# Mutations in a minibinder against a bacterial antibiotic biosynthesis monooxygenase

The target was a bacterial antibiotic biosynthesis monooxygenase. The site comprised several helical segments, a long loop and a few strand residues, and it offered a mixture of aromatic, polar and charged side chains.

Target sequence: MLARTWRGVTKATDADAYQTYLEETGLKNYRATPGNLGAYCLRRVHGERAEFLLVTLWESMDAIRRFAGPSPEQAVFYPEDERFLIDKDLHVTHYEVPFASVAGAR

Starting 73-residue minibinder: MDEEFVRYFERVLRENGIPYEKKQEAGNTYFVVRARDVSDEFLRKYVKPYAEEGITHNREGDIIKIYQANGPH

Predicted structure:
Amino acid sequence: MLARTWRGVTKATDADAYQTYLEETGLKNYRATPGNLGAYCLRRVHGERAEFLLVTLWESMDAIRRFAGPSPEQAVFYPEDERFLIDKDLHVTHYEVPFASVAGAR
Amino acid sequence: MDEEFVRYFERVLRENGIPYEKKQEAGNTYFVVRARDVSDEFLRKYVKPYAEEGITHNREGDIIKIYQANGPH
Repeated sequence: MLARTWRGVTKATDADAYQTYLEETGLKNYRATPGNLGAYCLRRVHGERAEFLLVTLWESMDAIRRFAGPSPEQAVFYPEDERFLIDKDLHVTHYEVPFASVAGAR
Repeated sequence: MDEEFVRYFERVLRENGIPYEKKQEAGNTYFVVRARDVSDEFLRKYVKPYAEEGITHNREGDIIKIYQANGPH
């Protein structure tokens, strides 16, 4: 299992609008890609900025390439990203996930 | 890339005299060109207008990959 991580920053006043955009475009497309195992959208408001960390989970690099294409370390931006983002990762980071635990049957 | 865009973009490359490779990986078709054969103006004219469809490029040394992502980030 692999994790794909991306970080972006908006103005705090744009946080809710950007979160809605991430849900409608990012999450929808992750879930539609064969081999996606889940996603986390992490949000932190600090002063006048909102930080987003996307953590998406994948079966393999082939699954990631089905989503991201042949340059999987490159972050892809839609025009709407450029309207909101005041800082952003141009490259994504992939991690091996040697173990994971999700509270479910508790 | 979808099949319609692949046909279109292959025609663009041929009409501009740009040598290319057409490749498939993980169910995606994409193009590889030499960086020296492609100007910033070419990318701005033929790639950038399709950004909201996930069409993009990446320079990897002396090549450029022109491809489609299926979502942002």

All structures and outcomes described here were predicted by computation, and none was checked by experiment. Each trial mutated the best design so far, called the parent, and only a variant that ranked higher replaced it. Mutated residues belong to the binder, and their contact partners to the target.

Trial 1. Alanine 69, a loop residue resting on target Ala68 and Val76, was mutated to methionine. The variant ranked lower than the parent. Met69 kept both contacts, reached Phe67 and formed a backbone hydrogen bond with Tyr78. These gains did not explain the result, although a long side chain may have been hard to accommodate here.

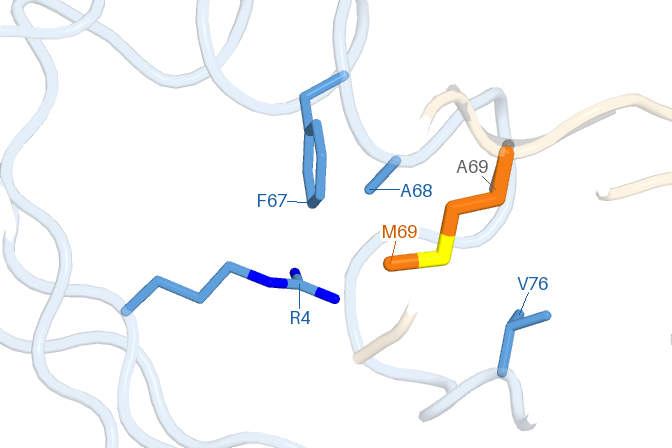
Alanine 69 to methionine, with the old side chain in gray, the new one in orange and target Phe67, Ala68 and Val76 in blue. Only one of the repeated predictions is pictured each time, with dashes for its possible hydrogen bonds; the text counts only contacts that most of the models share.

Trial 2. Proline 72 was mutated to histidine in the binder's terminal loop, where it had lain against target Thr25, Gly26 and Tyr78. Predicted affinity fell. His72 touched Tyr21 and hydrogen-bonded to Thr25, Asp81 and the Gly26 backbone, while binder His73 gained a bond to Val76 but stopped packing against Asp81. The added bonds possibly failed to offset the loss of proline's rigidity.

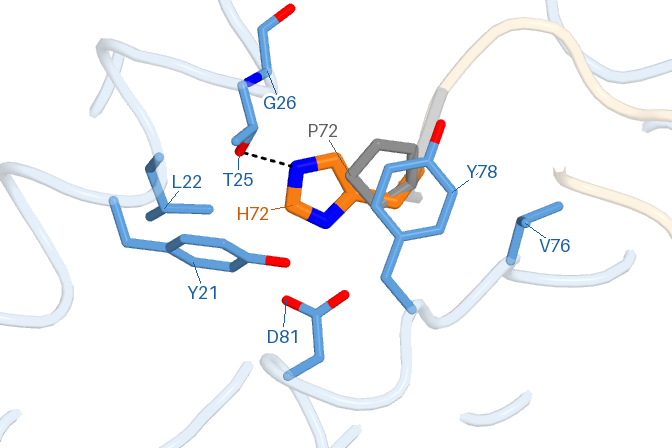
Proline 72 to histidine, with target Tyr21, Thr25, Tyr78 and Asp81.

Trial 3. Asparagine 28, on the second strand and hydrogen-bonded to the backbone of target Arg65, was mutated to leucine. The modelled interaction became weaker. Leucine leaned on Arg66 but could not make the hydrogen bond, suggesting that this exposed backbone was better served by a polar partner.

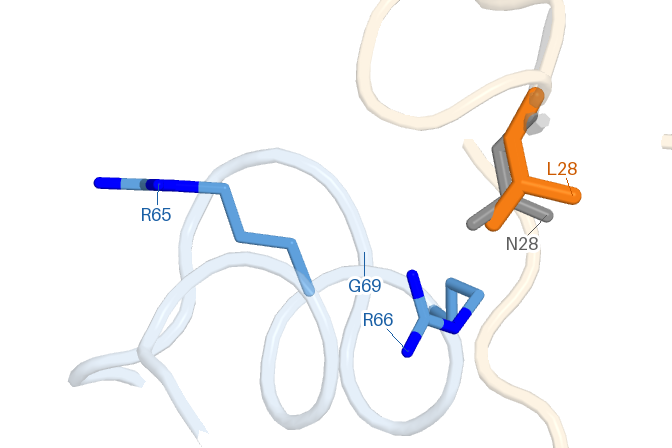
Asparagine 28 to leucine, beside target Arg65, Arg66 and Gly69.

Trial 4. Glycine 54 to alanine was combined with asparagine 58 to tyrosine. The loop glycine had only grazed target Tyr78, while Asn58, on the third strand, had touched Gln74 and hydrogen-bonded to Ser71. The pair ranked far lower. Ala54 met Tyr78, and Tyr58 bonded to Gln74 instead of Ser71. Binder His57 and Tyr67 lost their bonds to Gln74, and binder Glu52 left Pro79. This wider disruption probably mattered, but could not be assigned to either mutation.

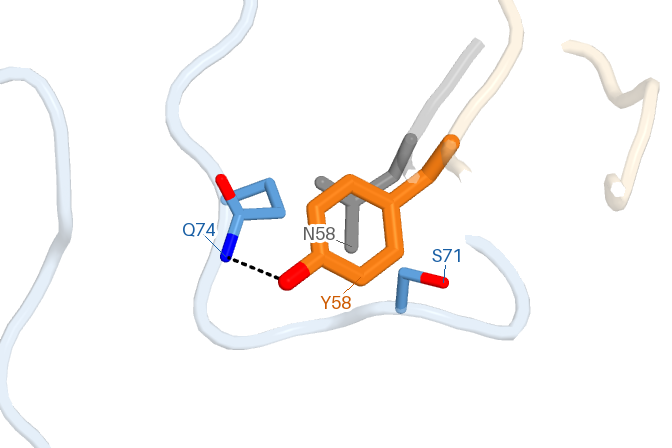
Asparagine 58 to tyrosine, with target Ser71 and Gln74.

Trial 5. Glutamate 53, a loop residue without a consistent target contact, was mutated to histidine. Predicted affinity rose, and the variant became the parent. His53 only brushed Tyr78, and binder Glu25 ceased to pack against Arg65, so the contacts offered little explanation. Removing a negative charge beside binder Glu52 may have suited the loop.

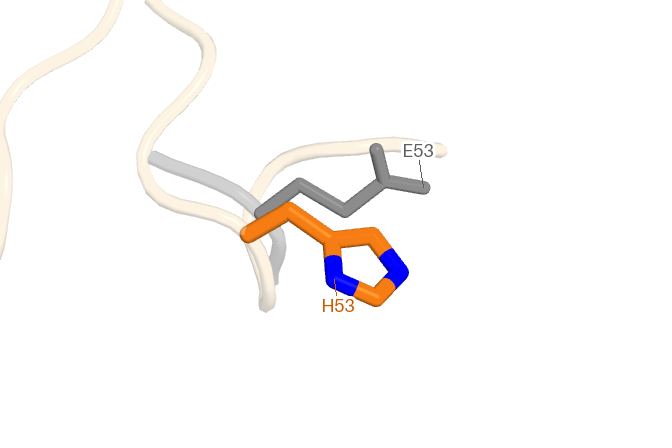
Glutamate 53 to histidine, with no target residue near enough to be drawn.

Trial 6. Alanine 51, in a loop against target Pro79, was mutated to leucine. The modelled interface deteriorated. Leu51 extended the contact to Phe77 and Tyr78, a chemically reasonable match, but its bulk may have disturbed how the two loops sat together.

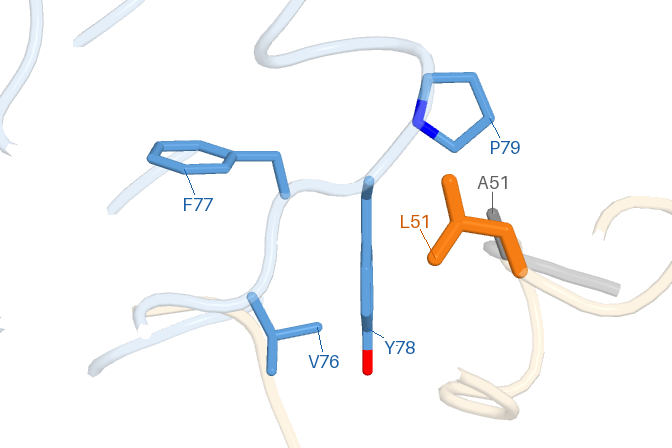
Alanine 51 to leucine, near target Phe77, Tyr78 and Pro79.

Trial 7. Threonine 56 to phenylalanine was paired with lysine 65 to glutamate. On the third strand Thr56 had touched target Val76, and on the fourth Lys65 had lain against Pro70 and bonded to its backbone. Predicted affinity fell sharply. Phe56 reached Phe77 and Tyr78, and binder Glu25 formed a salt bridge with Arg65. Glu65 left Pro70 and bonded to Ser71, while binder Glu60 and Tyr67 lost their bonds to Ser71 and Gln74, respectively. The rearranged polar network was a plausible cause, though neither mutation was tested alone.

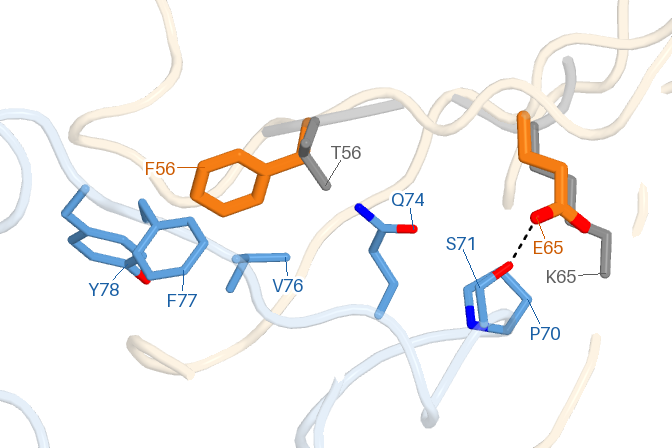
Threonine 56 to phenylalanine and lysine 65 to glutamate, with target Pro70, Ser71, Val76 and Phe77.

Trial 8. Proline 72, which touched target Thr25 and Tyr78 in this parent, was mutated to isoleucine. The design ranked lower. Ile72 added contacts with Tyr21, Leu22 and Gly26, and its backbone bonded to Thr25 and Tyr30. However, packing was lost between binder Thr56 and Val76, and between binder His73 and Asp81. Extra hydrophobic contact apparently could not replace the shape imposed by proline.

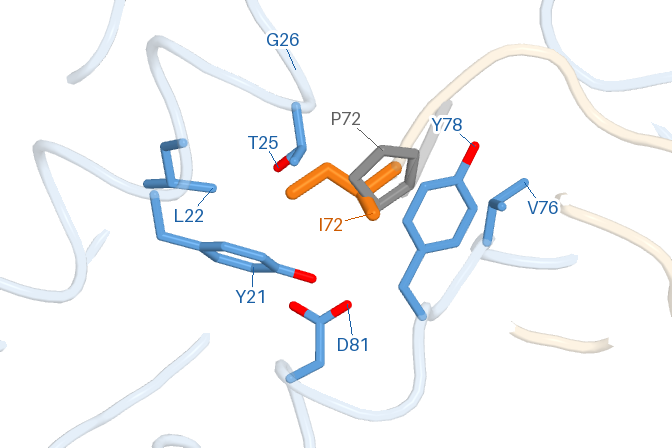
Proline 72 to isoleucine, among target Tyr21, Leu22, Thr25 and Tyr78.

Trial 9. Tyrosine 30 to arginine was made together with proline 72 to glutamate. Tyr30, on the second strand, had rested on target Pro70, and Pro72 on Thr25 and Tyr78. The variant ranked far below the parent. It could not be placed reliably on the target, so its contacts were unknown. The replacement of either ring by a flexible, charged side chain could have been responsible.

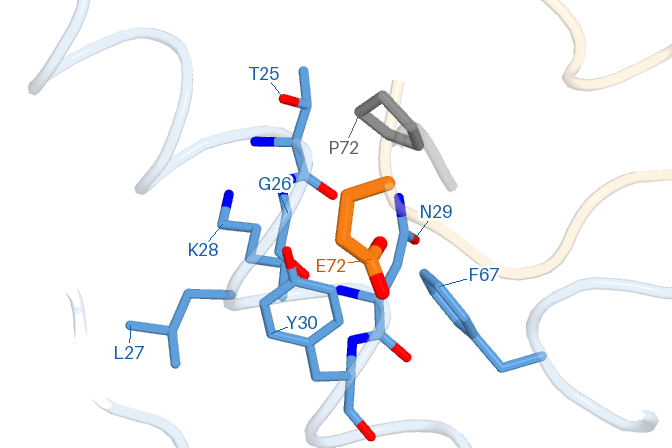
Proline 72 to glutamate, laid onto the parent's pose near target Thr25, Gly26, Asn29 and Tyr30.

Trial 10. Proline 72 was mutated to asparagine, placing a small amide where the ring had met target Thr25 and Tyr78. The modelled interaction weakened. Asn72 hydrogen-bonded to Thr25, Asp81 and the Gly26 backbone, while binder Thr56 lost Val76. Aromatic, aliphatic and small polar replacements had all ranked lower, which pointed to a role for proline's constrained backbone.

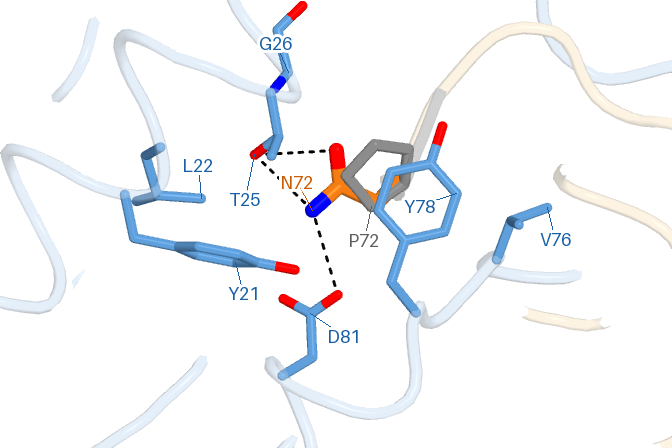
Proline 72 to asparagine, with target Thr25, Gly26, Tyr78 and Asp81.

Trial 11. Glutamate 25 to arginine, on the first strand, accompanied glycine 54 to proline, in a loop. Glu25 had made marginal contact with target Arg65 and Pro70, and Gly54 with Val76 and Tyr78. Predicted affinity fell steeply, and no dependable arrangement of the complex emerged. Arginine may have repelled Arg65, or proline may have distorted a loop that needed glycine's freedom.

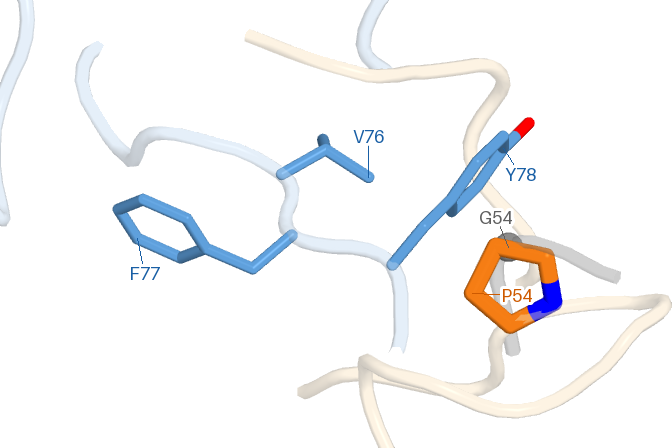
Glycine 54 to proline, near target Val76, Phe77 and Tyr78.

Trial 12. Asparagine 58, which bonded to target Ser71 and touched Gln74, was mutated to leucine. The result was a poorer modelled interface. Leu58 retained only the Gln74 contact, and binder His57 and Tyr67 lost their bonds to Gln74, as in trial 4. Binder Lys65 gained a bond to Ser71 and binder Glu25 a salt bridge to Arg65, without making up the difference. The small amide probably helped to organize the neighboring hydrogen bonds.

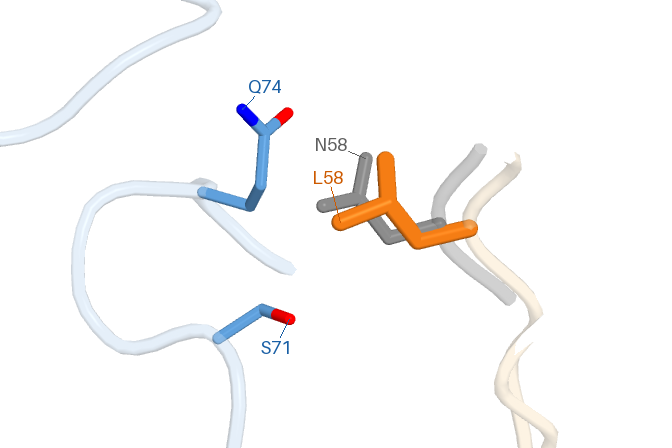
Asparagine 58 to leucine, beside target Ser71 and Gln74.

Trial 13. Asparagine 70 was mutated to lysine. This terminal-loop residue had bonded to the backbone of target Arg66 and met Phe67 through both packing and a backbone-to-backbone hydrogen bond. The modelled interaction grew stronger, and the mutation was carried forward with His53. Lys70 kept both Phe67 contacts, exchanged the Arg66 bond for packing and gained a backbone bond to Asn29. Its long methylene chain likely suited the surface formed by Arg66 and Phe67.

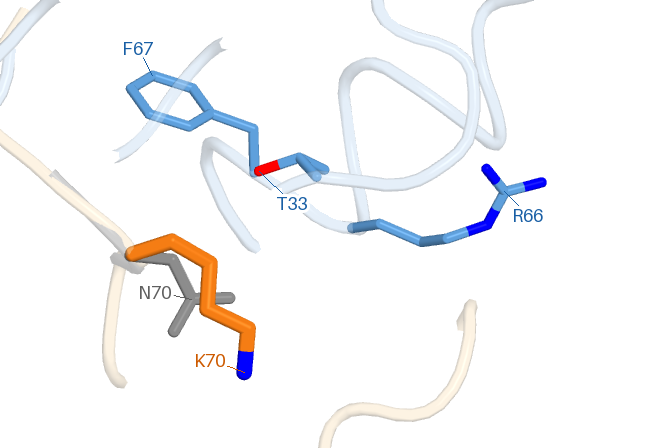
Asparagine 70 to lysine, with target Thr33, Arg66 and Phe67.

Trial 14. Histidine 57, whose third-strand backbone bonded to target Gln74, was mutated to tyrosine. Predicted affinity was essentially unchanged, and the parent was retained. Tyr57 made the same bond, consistent with a contact that depended little on the side chain.

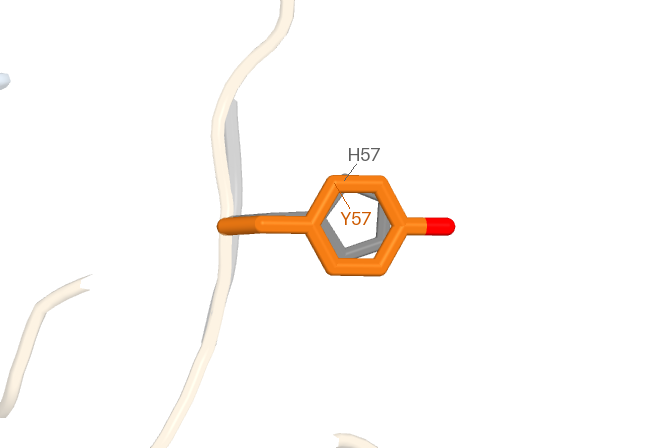
Histidine 57 to tyrosine, with no target residue close enough to appear.

Trial 15. Alanine 26 to glutamine was combined with lysine 70 to tyrosine. Ala26, in a loop, had sat against target Arg65 and Arg66, and Lys70 against Arg66 and Phe67. The combination ranked lower. Gln26 left Arg65, touched Asp62 and bonded to Arg66, while Tyr70 kept the backbone bonds but lost lysine's packing. Lost packing at either position might have accounted for the decline.

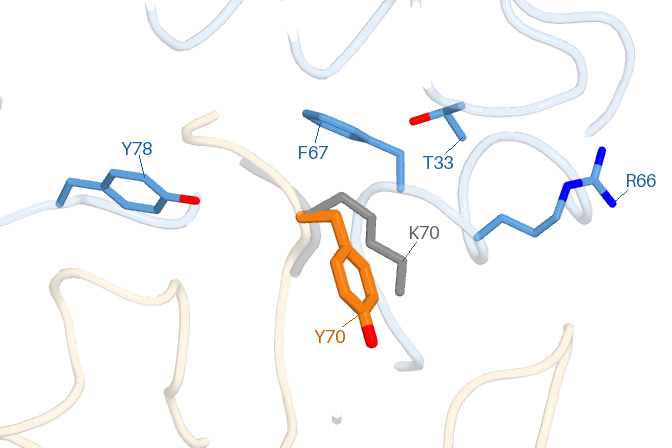
Lysine 70 to tyrosine, near target Thr33, Arg66, Phe67 and Tyr78.

Trial 16. Lysine 70, which lay against target Arg66 and Phe67 and bonded through its backbone to Asn29 and Phe67, was mutated to proline. The modelled interface deteriorated markedly. Pro70 lost the Arg66 contact and the Phe67 hydrogen bond, although binder residues 69 to 71 gained backbone bonds to Tyr78. Proline has no amide hydrogen to donate, so the broken pairing with Phe67 was a likely cause.

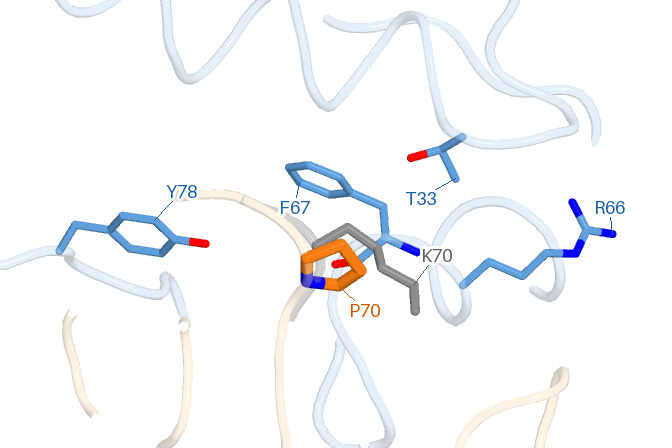
Lysine 70 to proline, with target Arg66, Phe67 and Tyr78.

Trial 17. Alanine 69, still against target Ala68 and Val76, was mutated to arginine. A large fall in predicted affinity followed. Arg69 bonded to the backbones of Ala68 and Gln74 but brought its positive charge close to target Arg4. Together with trial 1, this suggested a position that disfavored bulk, with repulsion adding to the penalty.

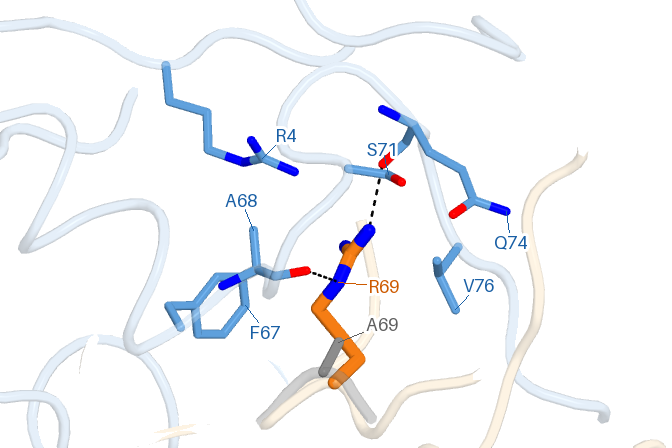
Alanine 69 to arginine, among target Arg4, Ala68, Gln74 and Val76.

Trial 18. Tyrosine 67 was mutated to leucine on the fourth strand, where it had covered target Gly69, Pro70 and Ser71 and hydrogen-bonded to Gln74. The modelled interaction became much weaker. Leu67 touched only Pro70, presumably because it lacked both the broad ring to span the target loop and the hydroxyl to reach Gln74.

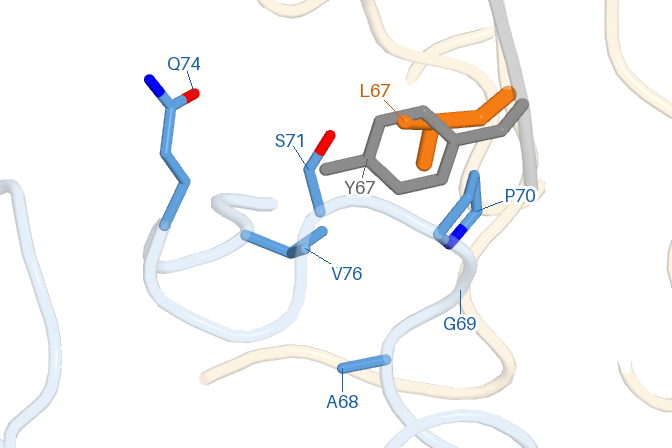
Tyrosine 67 to leucine, with target Gly69, Pro70, Ser71 and Gln74.

Trial 19. Phenylalanine 5 to tyrosine, in the first helix, was paired with glutamine 24 to tyrosine, on the first strand. Neither original residue had a persistent target contact. The variant ranked higher and became the parent. Neither tyrosine engaged the target consistently, leaving the gain unexplained by contacts. One or both may have steadied the binder's own fold.

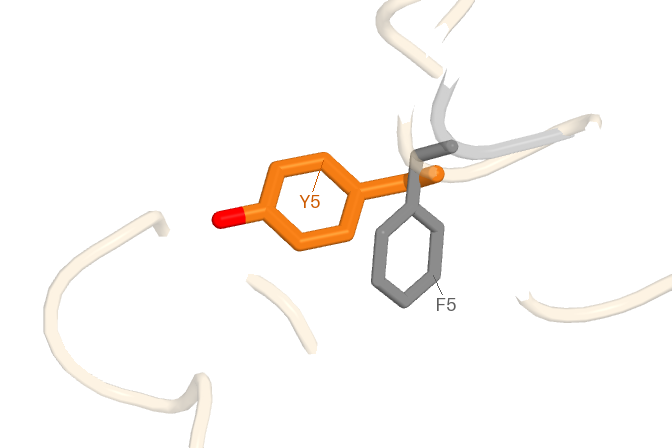
Phenylalanine 5 to tyrosine, with no target residue within drawing range.

The best design came from trial 19 and ranked far higher than the start. It carried phenylalanine 5 to tyrosine, glutamine 24 to tyrosine, glutamate 53 to histidine and asparagine 70 to lysine, and its interface was predicted with confidence.

Final sequence: MDEEYVRYFERVLRENGIPYEKKYEAGNTYFVVRARDVSDEFLRKYVKPYAEHGITHNREGDIIKIYQAKGPH

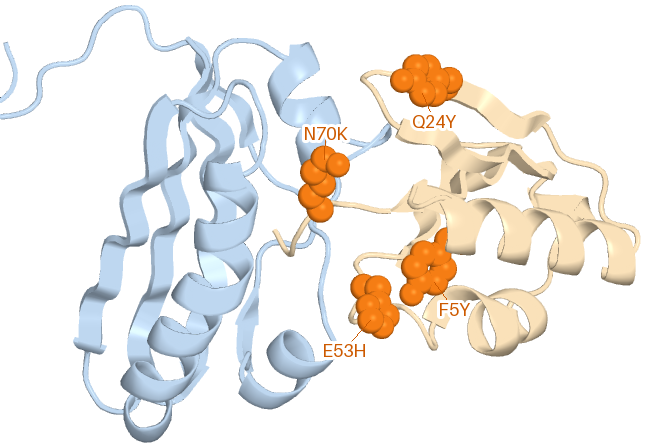
The final complex, with the target in pale blue, the binder in pale orange and side chains that differ from the start as orange spheres.

Against the target loop from Gly69 to Gln74, the predictions favored a binder with tyrosine at position 67, supplying a ring and a hydroxyl, and a small amide at 58. Binder Tyr30, Glu60 and Lys65 also met this loop, although their individual contributions were not isolated. Along target Arg65 to Phe67, the preference was for a hydrogen-bonding side chain at binder position 28, and for lysine at 70, with its long chain and free backbone amide. Alanine was preferred at binder positions 51 and 69, and proline at 72. Binder His73, never mutated, lay against target Trp6, Leu54 and Phe77 and bonded to Tyr18 and Asp81.

The predictions disfavored enlarging those alanines, placing positive charge near target Arg4, replacing hydrogen-bonding side chains with leucine, and either introducing proline at 70 or removing it from 72. Added contacts often accompanied a lower rank. The favored designs preserved the hydrogen bonds to target Phe67, Ser71 and Gln74 and, apart from Lys70, changed only residues at or beyond the edge of the interface.